Target, a bacterial DUF4258 domain-containing protein: MPILERIRYAVREQDYRISAHANEEMSEDYLTSEDVEKILLSGQIKKRFSRDPRGTRYEIAGKSTDGRRANVVCRFLPSQVLSIITAFVEEKDRE

Starting minibinder, the first template: SDEELERRFRSASSPEELGEALAEIYRRLGPDERRELKKFLEKLGGIDPSLSIDEVLSEFAEKYFNMSSEKKRRFKREVYRLYGFGQ

Co-folded model of the target and the binder:
């Protein structure tokens, strides 16, 4: 099963958890769990952090329910639960 | 441990504490993420890109505590994106 389909399956089964840090970022950016789900269900892999000994992380870029560009970083835990490490709206200003 | 390093990172209240936590985060990152972090810190802190990583980390940590809330949030977000604390 392609990894993005596996991620989306976990979302549809509600087999994911949102970390404390992700909740903080979401509160600051006015993102809800519904937004995180939409980003994961309709977004694309932007980056794979494959050299992480804790397991590969995936950054998924998509859109929130109100149309803002946003990213979710996630990883499968050893329990096979999908952990949402962080979620945030993209910066409007470029450096 | 990730939990210990995350605590040190989030609780850092001086340039020395923040610089030490960032140095450890940097050491644990892969090569691509190390380059991303250095570049990000240089841009966010307005730091000379020709400086060594040790100089960038030190200079950024000195500047951090006077940065706006917005810049501090961007910093924290980028560290979590690149390092990915948590389980």

All structures and binding outcomes here are computed predictions, not measurements.

## Round 1

Binder E33 pairs with target K47 and rests on F49, binder R74 pairs with target E91, and binder F40 has no steady contact. What happens to binding with E33->R + F40->L + R74->W?

Prediction: It likely drops sharply. No reliable pose emerges, perhaps because the edits remove charges needed for both salt bridges.

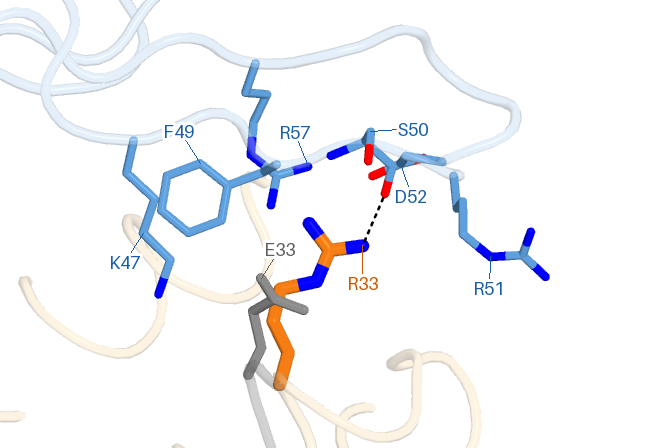
E33->R near target K47 and F49, with the old side chain gray, the new one orange and target residues blue. Throughout, dashed lines are the polar contacts of just the one model drawn; the text follows the consensus of the predictions, so the two can differ.

## Round 2

Binder D2 and E36 form salt bridges with target R54 and K47, while Y80 lies against target H21. Does D2->N + E36->S + Y80->F do anything to binding?

Prediction: Yes, it weakens it greatly, leaving the pose uncertain. Neutral side chains may be poor partners for these basic residues.

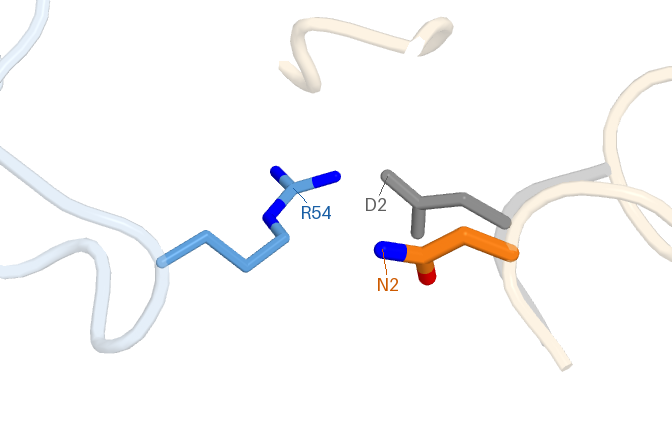
D2->N beside target R54.

## Round 3

Binder E36 and Y80 meet target K47 and H21. The L82 and Y83 backbones hydrogen-bond to target R57, and Y83 also engages target R54. Would E36->K + Y80->H + L82->M + Y83->D be a step backward?

Prediction: Yes, binding worsens severely, with no dependable pose. Repulsion between the new lysine and target K47 could contribute.

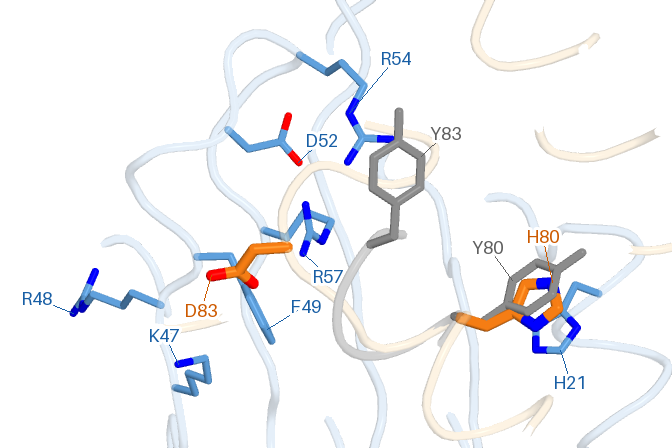
Y83->D and Y80->H, laid onto the template's pose, near target H21, R54 and R57.

## Round 4

Binder E70 sits near the like-charged target E91, and Y80 touches target H21. What is the effect of E70->R + Y80->W on binding?

Prediction: Positive, and this becomes the template. R70 has no steady contact and W80 stays against target H21, while binder K76 loses its contacts. Relief of repulsion, a broader ring against the histidine, or both may explain the gain.

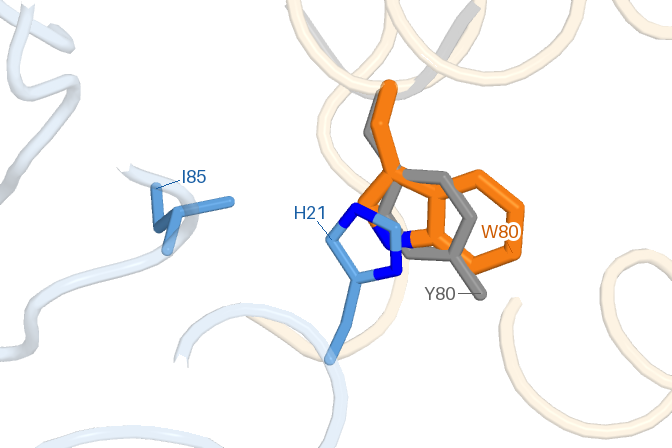
Y80->W with target H21 and I85.

## Round 5

In the binder's loops, G30 has no steady partner and the G84 backbone bonds to target R54. Would G30->P + G84->P lose grip on the target?

Prediction: No, its grip should tighten, and both edits carry forward. P30 rests on target R51 and P84 on target R57, while the G86 backbone now bonds to target R54. Proline may both add packing and stiffen these loops.

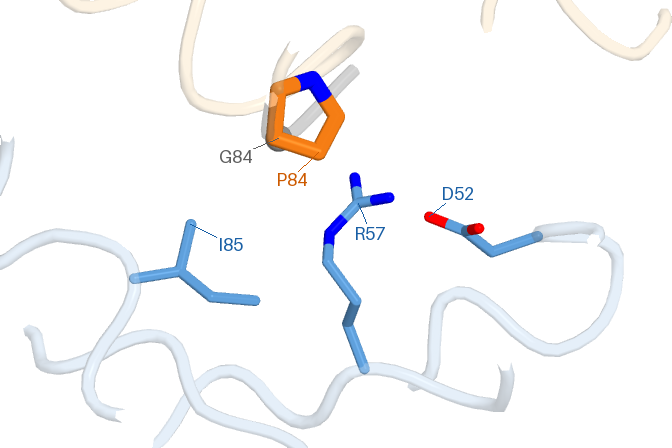
G84->P among target D52, R57 and I85.

## Round 6

Binder E59 has no steady contact, while the L82 and Q87 backbones bond to target R57 and R75. Does binding rise after E59->K + L82->I + Q87->L?

Prediction: Yes, it rises, giving a new template. Both backbone bonds persist, K59 stays unengaged, and L87 settles against target S19 and I85. That added packing is a plausible cause, though no edit is tested alone.

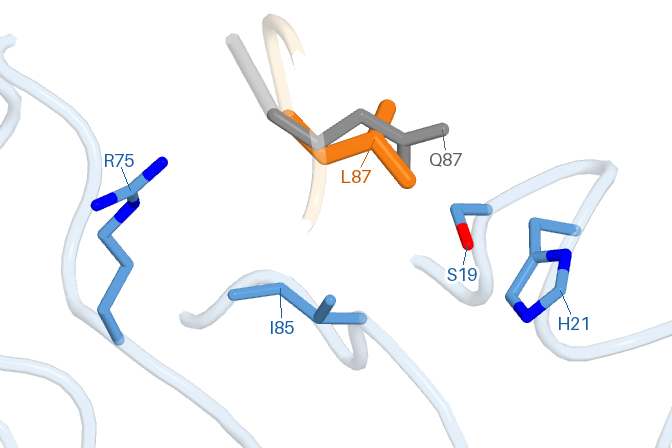
Q87->L near target S19, R75 and I85.

## Round 7

Binder R81 pairs with target E59, lies against F49 and F88, and bonds through its backbone to R57. W80 touches target H21, Y83 grazes target R57, and binder R34 has no steady partner. What happens to binding with R34->K + W80->I + R81->K + Y83->L?

Prediction: It likely falls steeply, and the binder cannot be placed reliably. Lysine keeps the charge at 81 but may not replace arginine's flat guanidinium group near the aromatic rings.

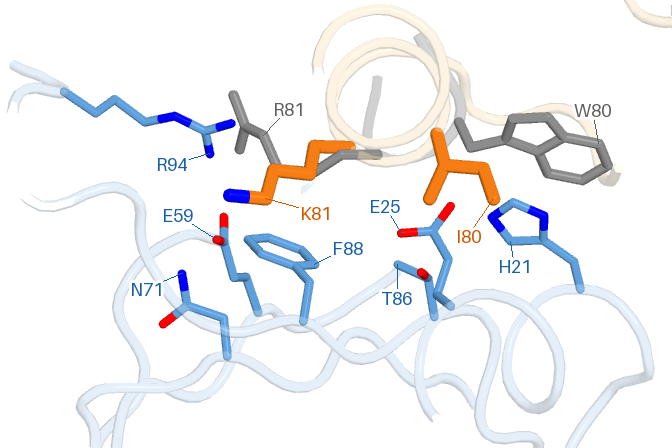
R81->K and W80->I, laid onto the template's pose, near target H21, E59 and F88.

## Round 8

Binder W80 meets target H21 and the G86 backbone bonds to target R54, while binder A21 and N66 lack steady contacts. Does A21->V + N66->S + W80->I + G86->I affect binding at all?

Prediction: Yes, it weakens it. I80 still touches target H21, but I86 loses the backbone bond, and L87 trades target S19 and R75 for R54. The tail may need glycine's backbone freedom, and losing the ring at 80 may also matter.

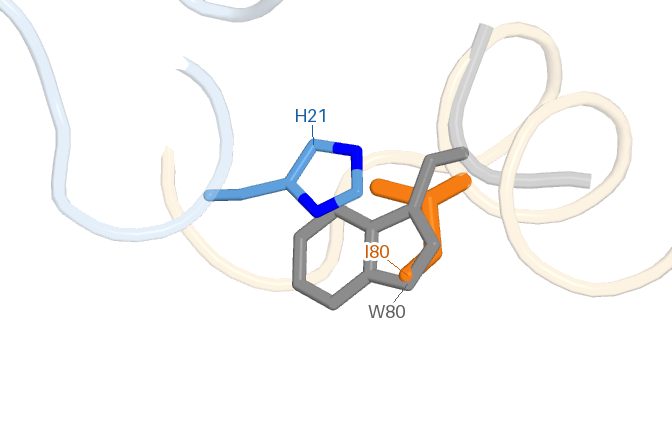
W80->I beside target H21.

## Round 9

Binder R10 pairs with target E24, and E33 meets target K47 and F49. Y83 brushes target R57, while P84 rests on target R57 and I85. Would R10->I + E33->Q + Y83->F + P84->S set the binder back?

Prediction: Yes, binding gets far worse, with no clear pose. Losing E33's charge and P84's rigidity are possible causes.

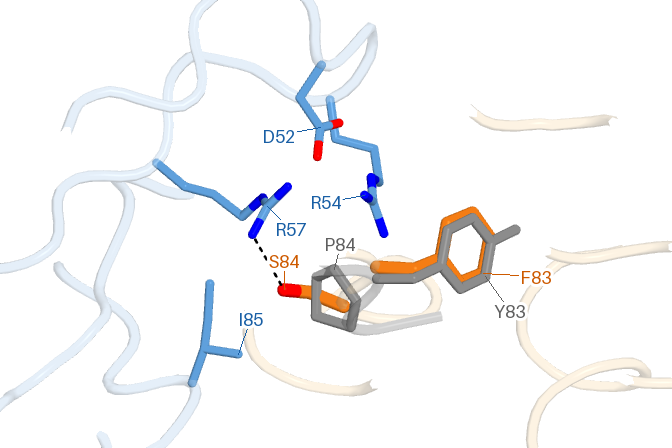
P84->S and Y83->F near target R54, R57 and I85.

## Round 10

Binder P30 touches target R51, and R73 touches target E28. The I82 backbone bonds to target R57, which Y83 skims. How does P30->K + R73->M + I82->V + Y83->L affect binding?

Prediction: Negatively, by a wide margin. The pose is unresolved, but adding positive charge near target R51 and removing it near E28 could both hurt.

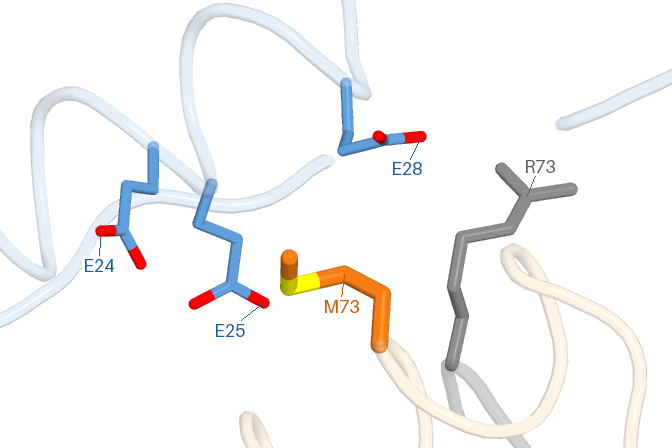
R73->M with target E24, E25 and E28.

## Round 11

Binder D2 and R10, in the first helix, pair with target R54 and E24, while binder K39 and K71 have no steady partners. Would D2->E + R10->Q + K39->E + K71->R loosen the grip?

Prediction: No, it should tighten, and this becomes the template. E2 only grazes target R54, and the other new residues make no steady contact. The first helix's salt bridges seem dispensable, but the contacts do not explain the gain.

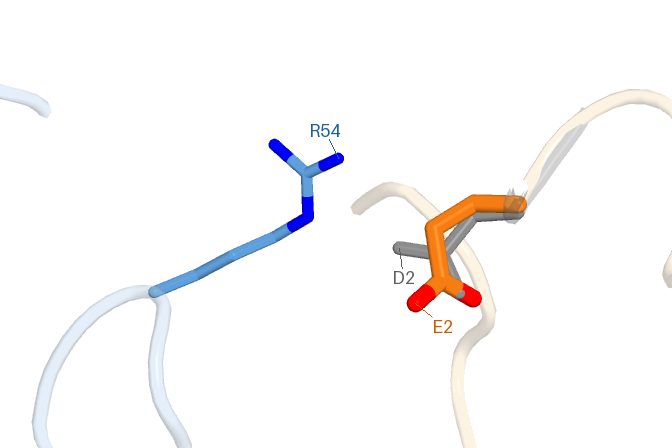
D2->E beside target R54.

## Round 12

Binder P84 sits against target R57 and I85, R70 just reaches target E95, and binder G19 and L37 lack steady contacts. Does binding rise after G19->K + L37->F + R70->K + P84->A?

Prediction: No, it falls a long way, without a trustworthy pose. Alanine may loosen the tail, or the larger residues at 19 and 37 may disturb the binder's fold.

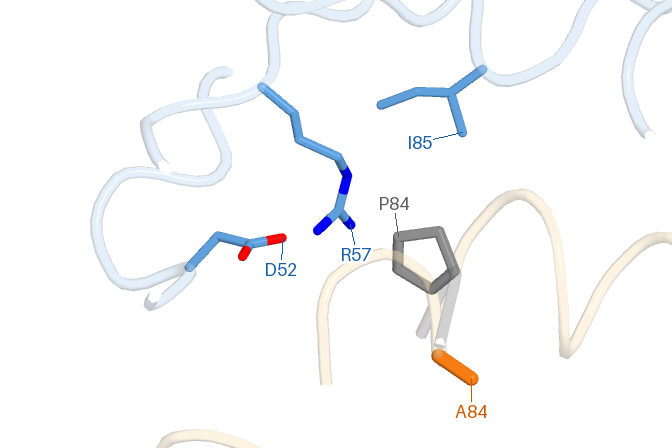
P84->A, laid onto the template's pose, near target D52, R57 and I85.

## Round 13

Binder P30 rests on target R51, and R81 engages target F49, R57, E59 and F88. What happens to binding with P30->I + R81->A?

Prediction: It likely plunges, and no convincing complex emerges. Alanine cannot supply R81's salt bridge or reach, a likely cost, although replacing P30 may contribute.

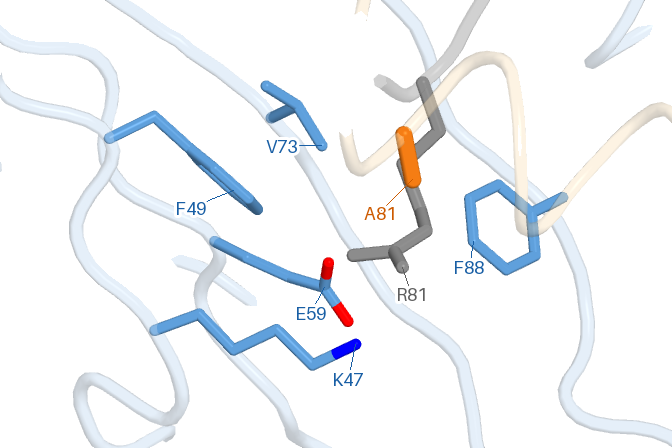
R81->A among target F49, E59 and F88.

## Round 14

Binder R77 pairs with target D29 and touches E25 and F88, close to the like-charged R94. R81 pairs with target E59 beside F49 and F88, and G86 bonds to target R54. Does R77->I + R81->Y + G86->Y change binding?

Prediction: Yes, it weakens it drastically, and the pose is uncertain. Removing both arginines probably leaves the target's acidic residues without partners.

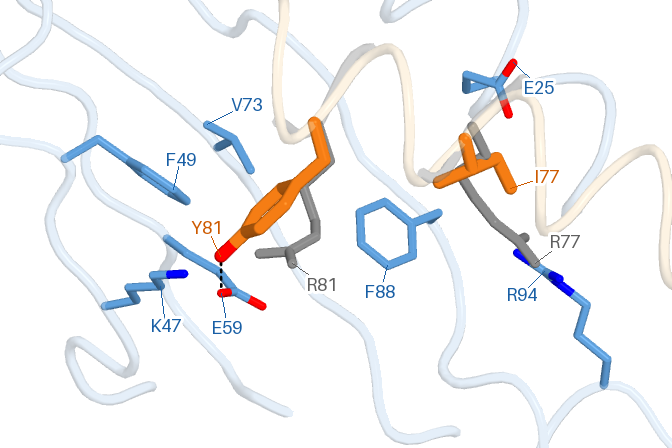
R81->Y and R77->I near target E25, F49, E59 and F88.

## Round 15

Binder E36 pairs with target K47, I82 bonds to target R57, and L87 meets target S19, R75 and I85. Binder R71 has no steady partner. Would E36->G + R71->L + I82->M + L87->V be a step backward?

Prediction: Yes, a large one. The backbone bonds survive, but V87 misses target S19, positions 33 and 36 release target K47, and R77 releases target D29. Lost salt bridges and a shorter terminal side chain may share the blame.

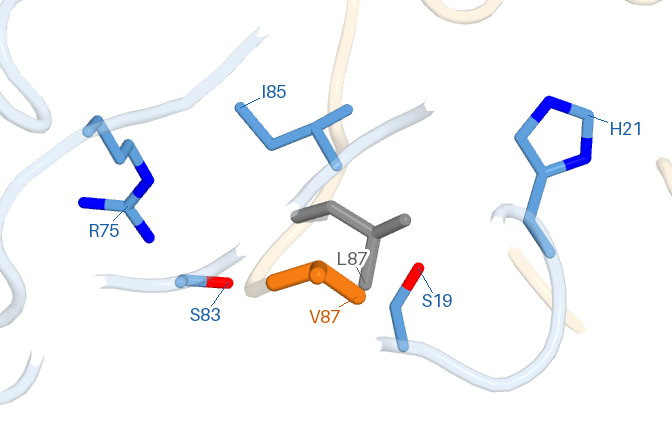
L87->V near target S19, R75 and I85.

## Round 16

Binder P31 lightly brushes target R51, and binder R71 makes no steady contact. What is the effect of P31->A + R71->M on binding?

Prediction: Neutral, so the template stays. Neither new residue holds the target. Binder R77 loses its bridge to target D29, suggesting that this pairing is not essential.

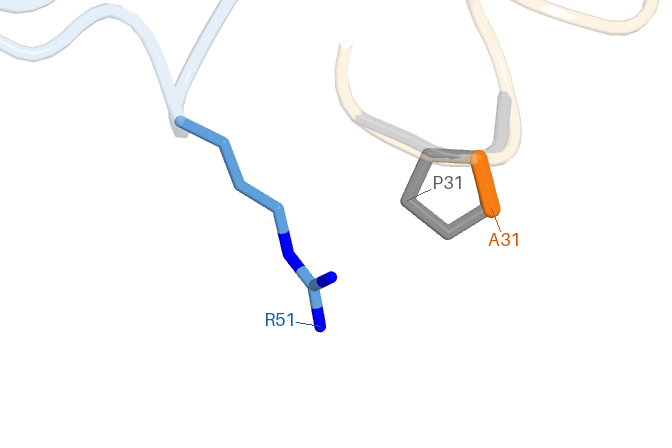
P31->A beside target R51.

## Round 17

Binder R70 and Y83 make only glancing contact with target E95 and R57. Would R70->Q + Y83->Q lose grip?

Prediction: Yes, its grip should loosen greatly. Q70 grazes target R94, Q83 still skims target R57, and binder F85 gains a backbone bond to target R54. These contacts do not explain the drop, though Y83 might support the tail's shape.

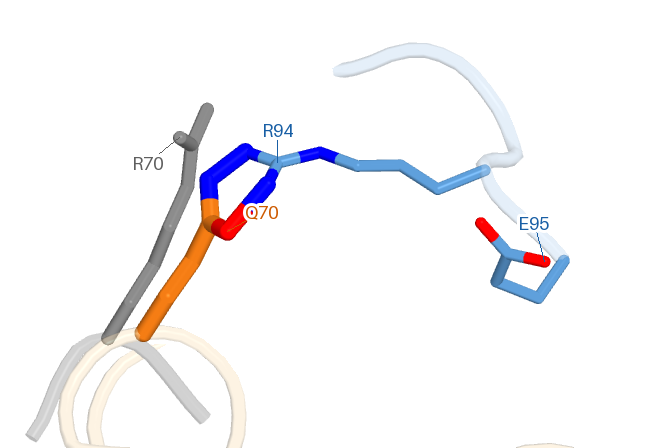
R70->Q near target R94 and E95.

## Round 18

Binder P84 lies against target R57 and I85, while L87 meets target S19, R75 and I85. Does binding rise after P84->Y + L87->Y?

Prediction: No, it falls heavily, with no reliable placement. Tyrosine may be too bulky at either site, and the loop loses proline's restraint.

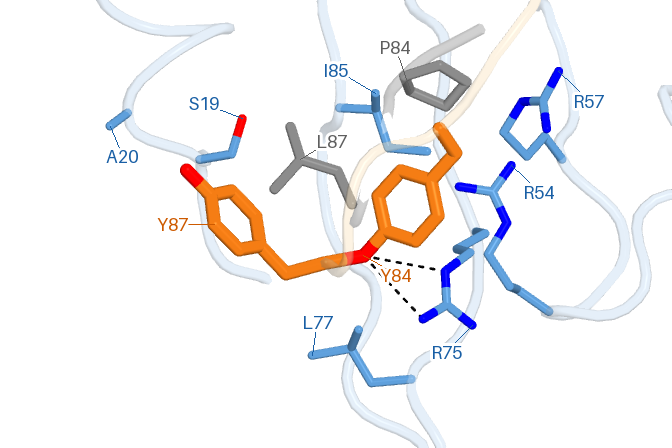
L87->Y and P84->Y among target S19, R57, R75 and I85.

## What this target wants

The best design is the template from round 11, predicted to bind far better than the start: SEEELERRFQSASSPEELGEALAEIYRRLPPDERRELKEFLEKLGGIDPSLSIDEVLSKFAEKYFNMSSRRKRRFKREVWRIYPFGL

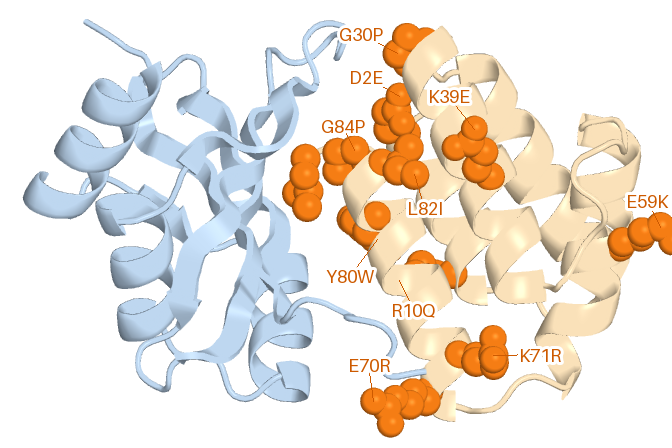
The final complex, with the target pale blue, the binder pale orange and side chains that differ from the start as orange spheres.

The predictions favor a binder whose fifth helix offers arginines to the target's acidic residues: R73 to E28, R77 to E25 and D29, and R81 to E59, beside F49 and F88. They also favor a broad aromatic, W80, against target H21. Facing the target's basic residues, acidic E33 and E36 suit K47, and P30 suits R51.

Toward the binder's end, the favored arrangement has P84 against target R57 and I85, and L87 against target S19 and I85. The backbones of I82, G86 and L87 bond to target R57, R54 and R75, respectively.

The predictions argue against replacing R81, removing the acids at 33 and 36, or putting bulky residues at 84 and 86. They also favor keeping Y83, since every variant that changes it fares far worse. Because the edits always come in groups, each single-position preference remains an inference.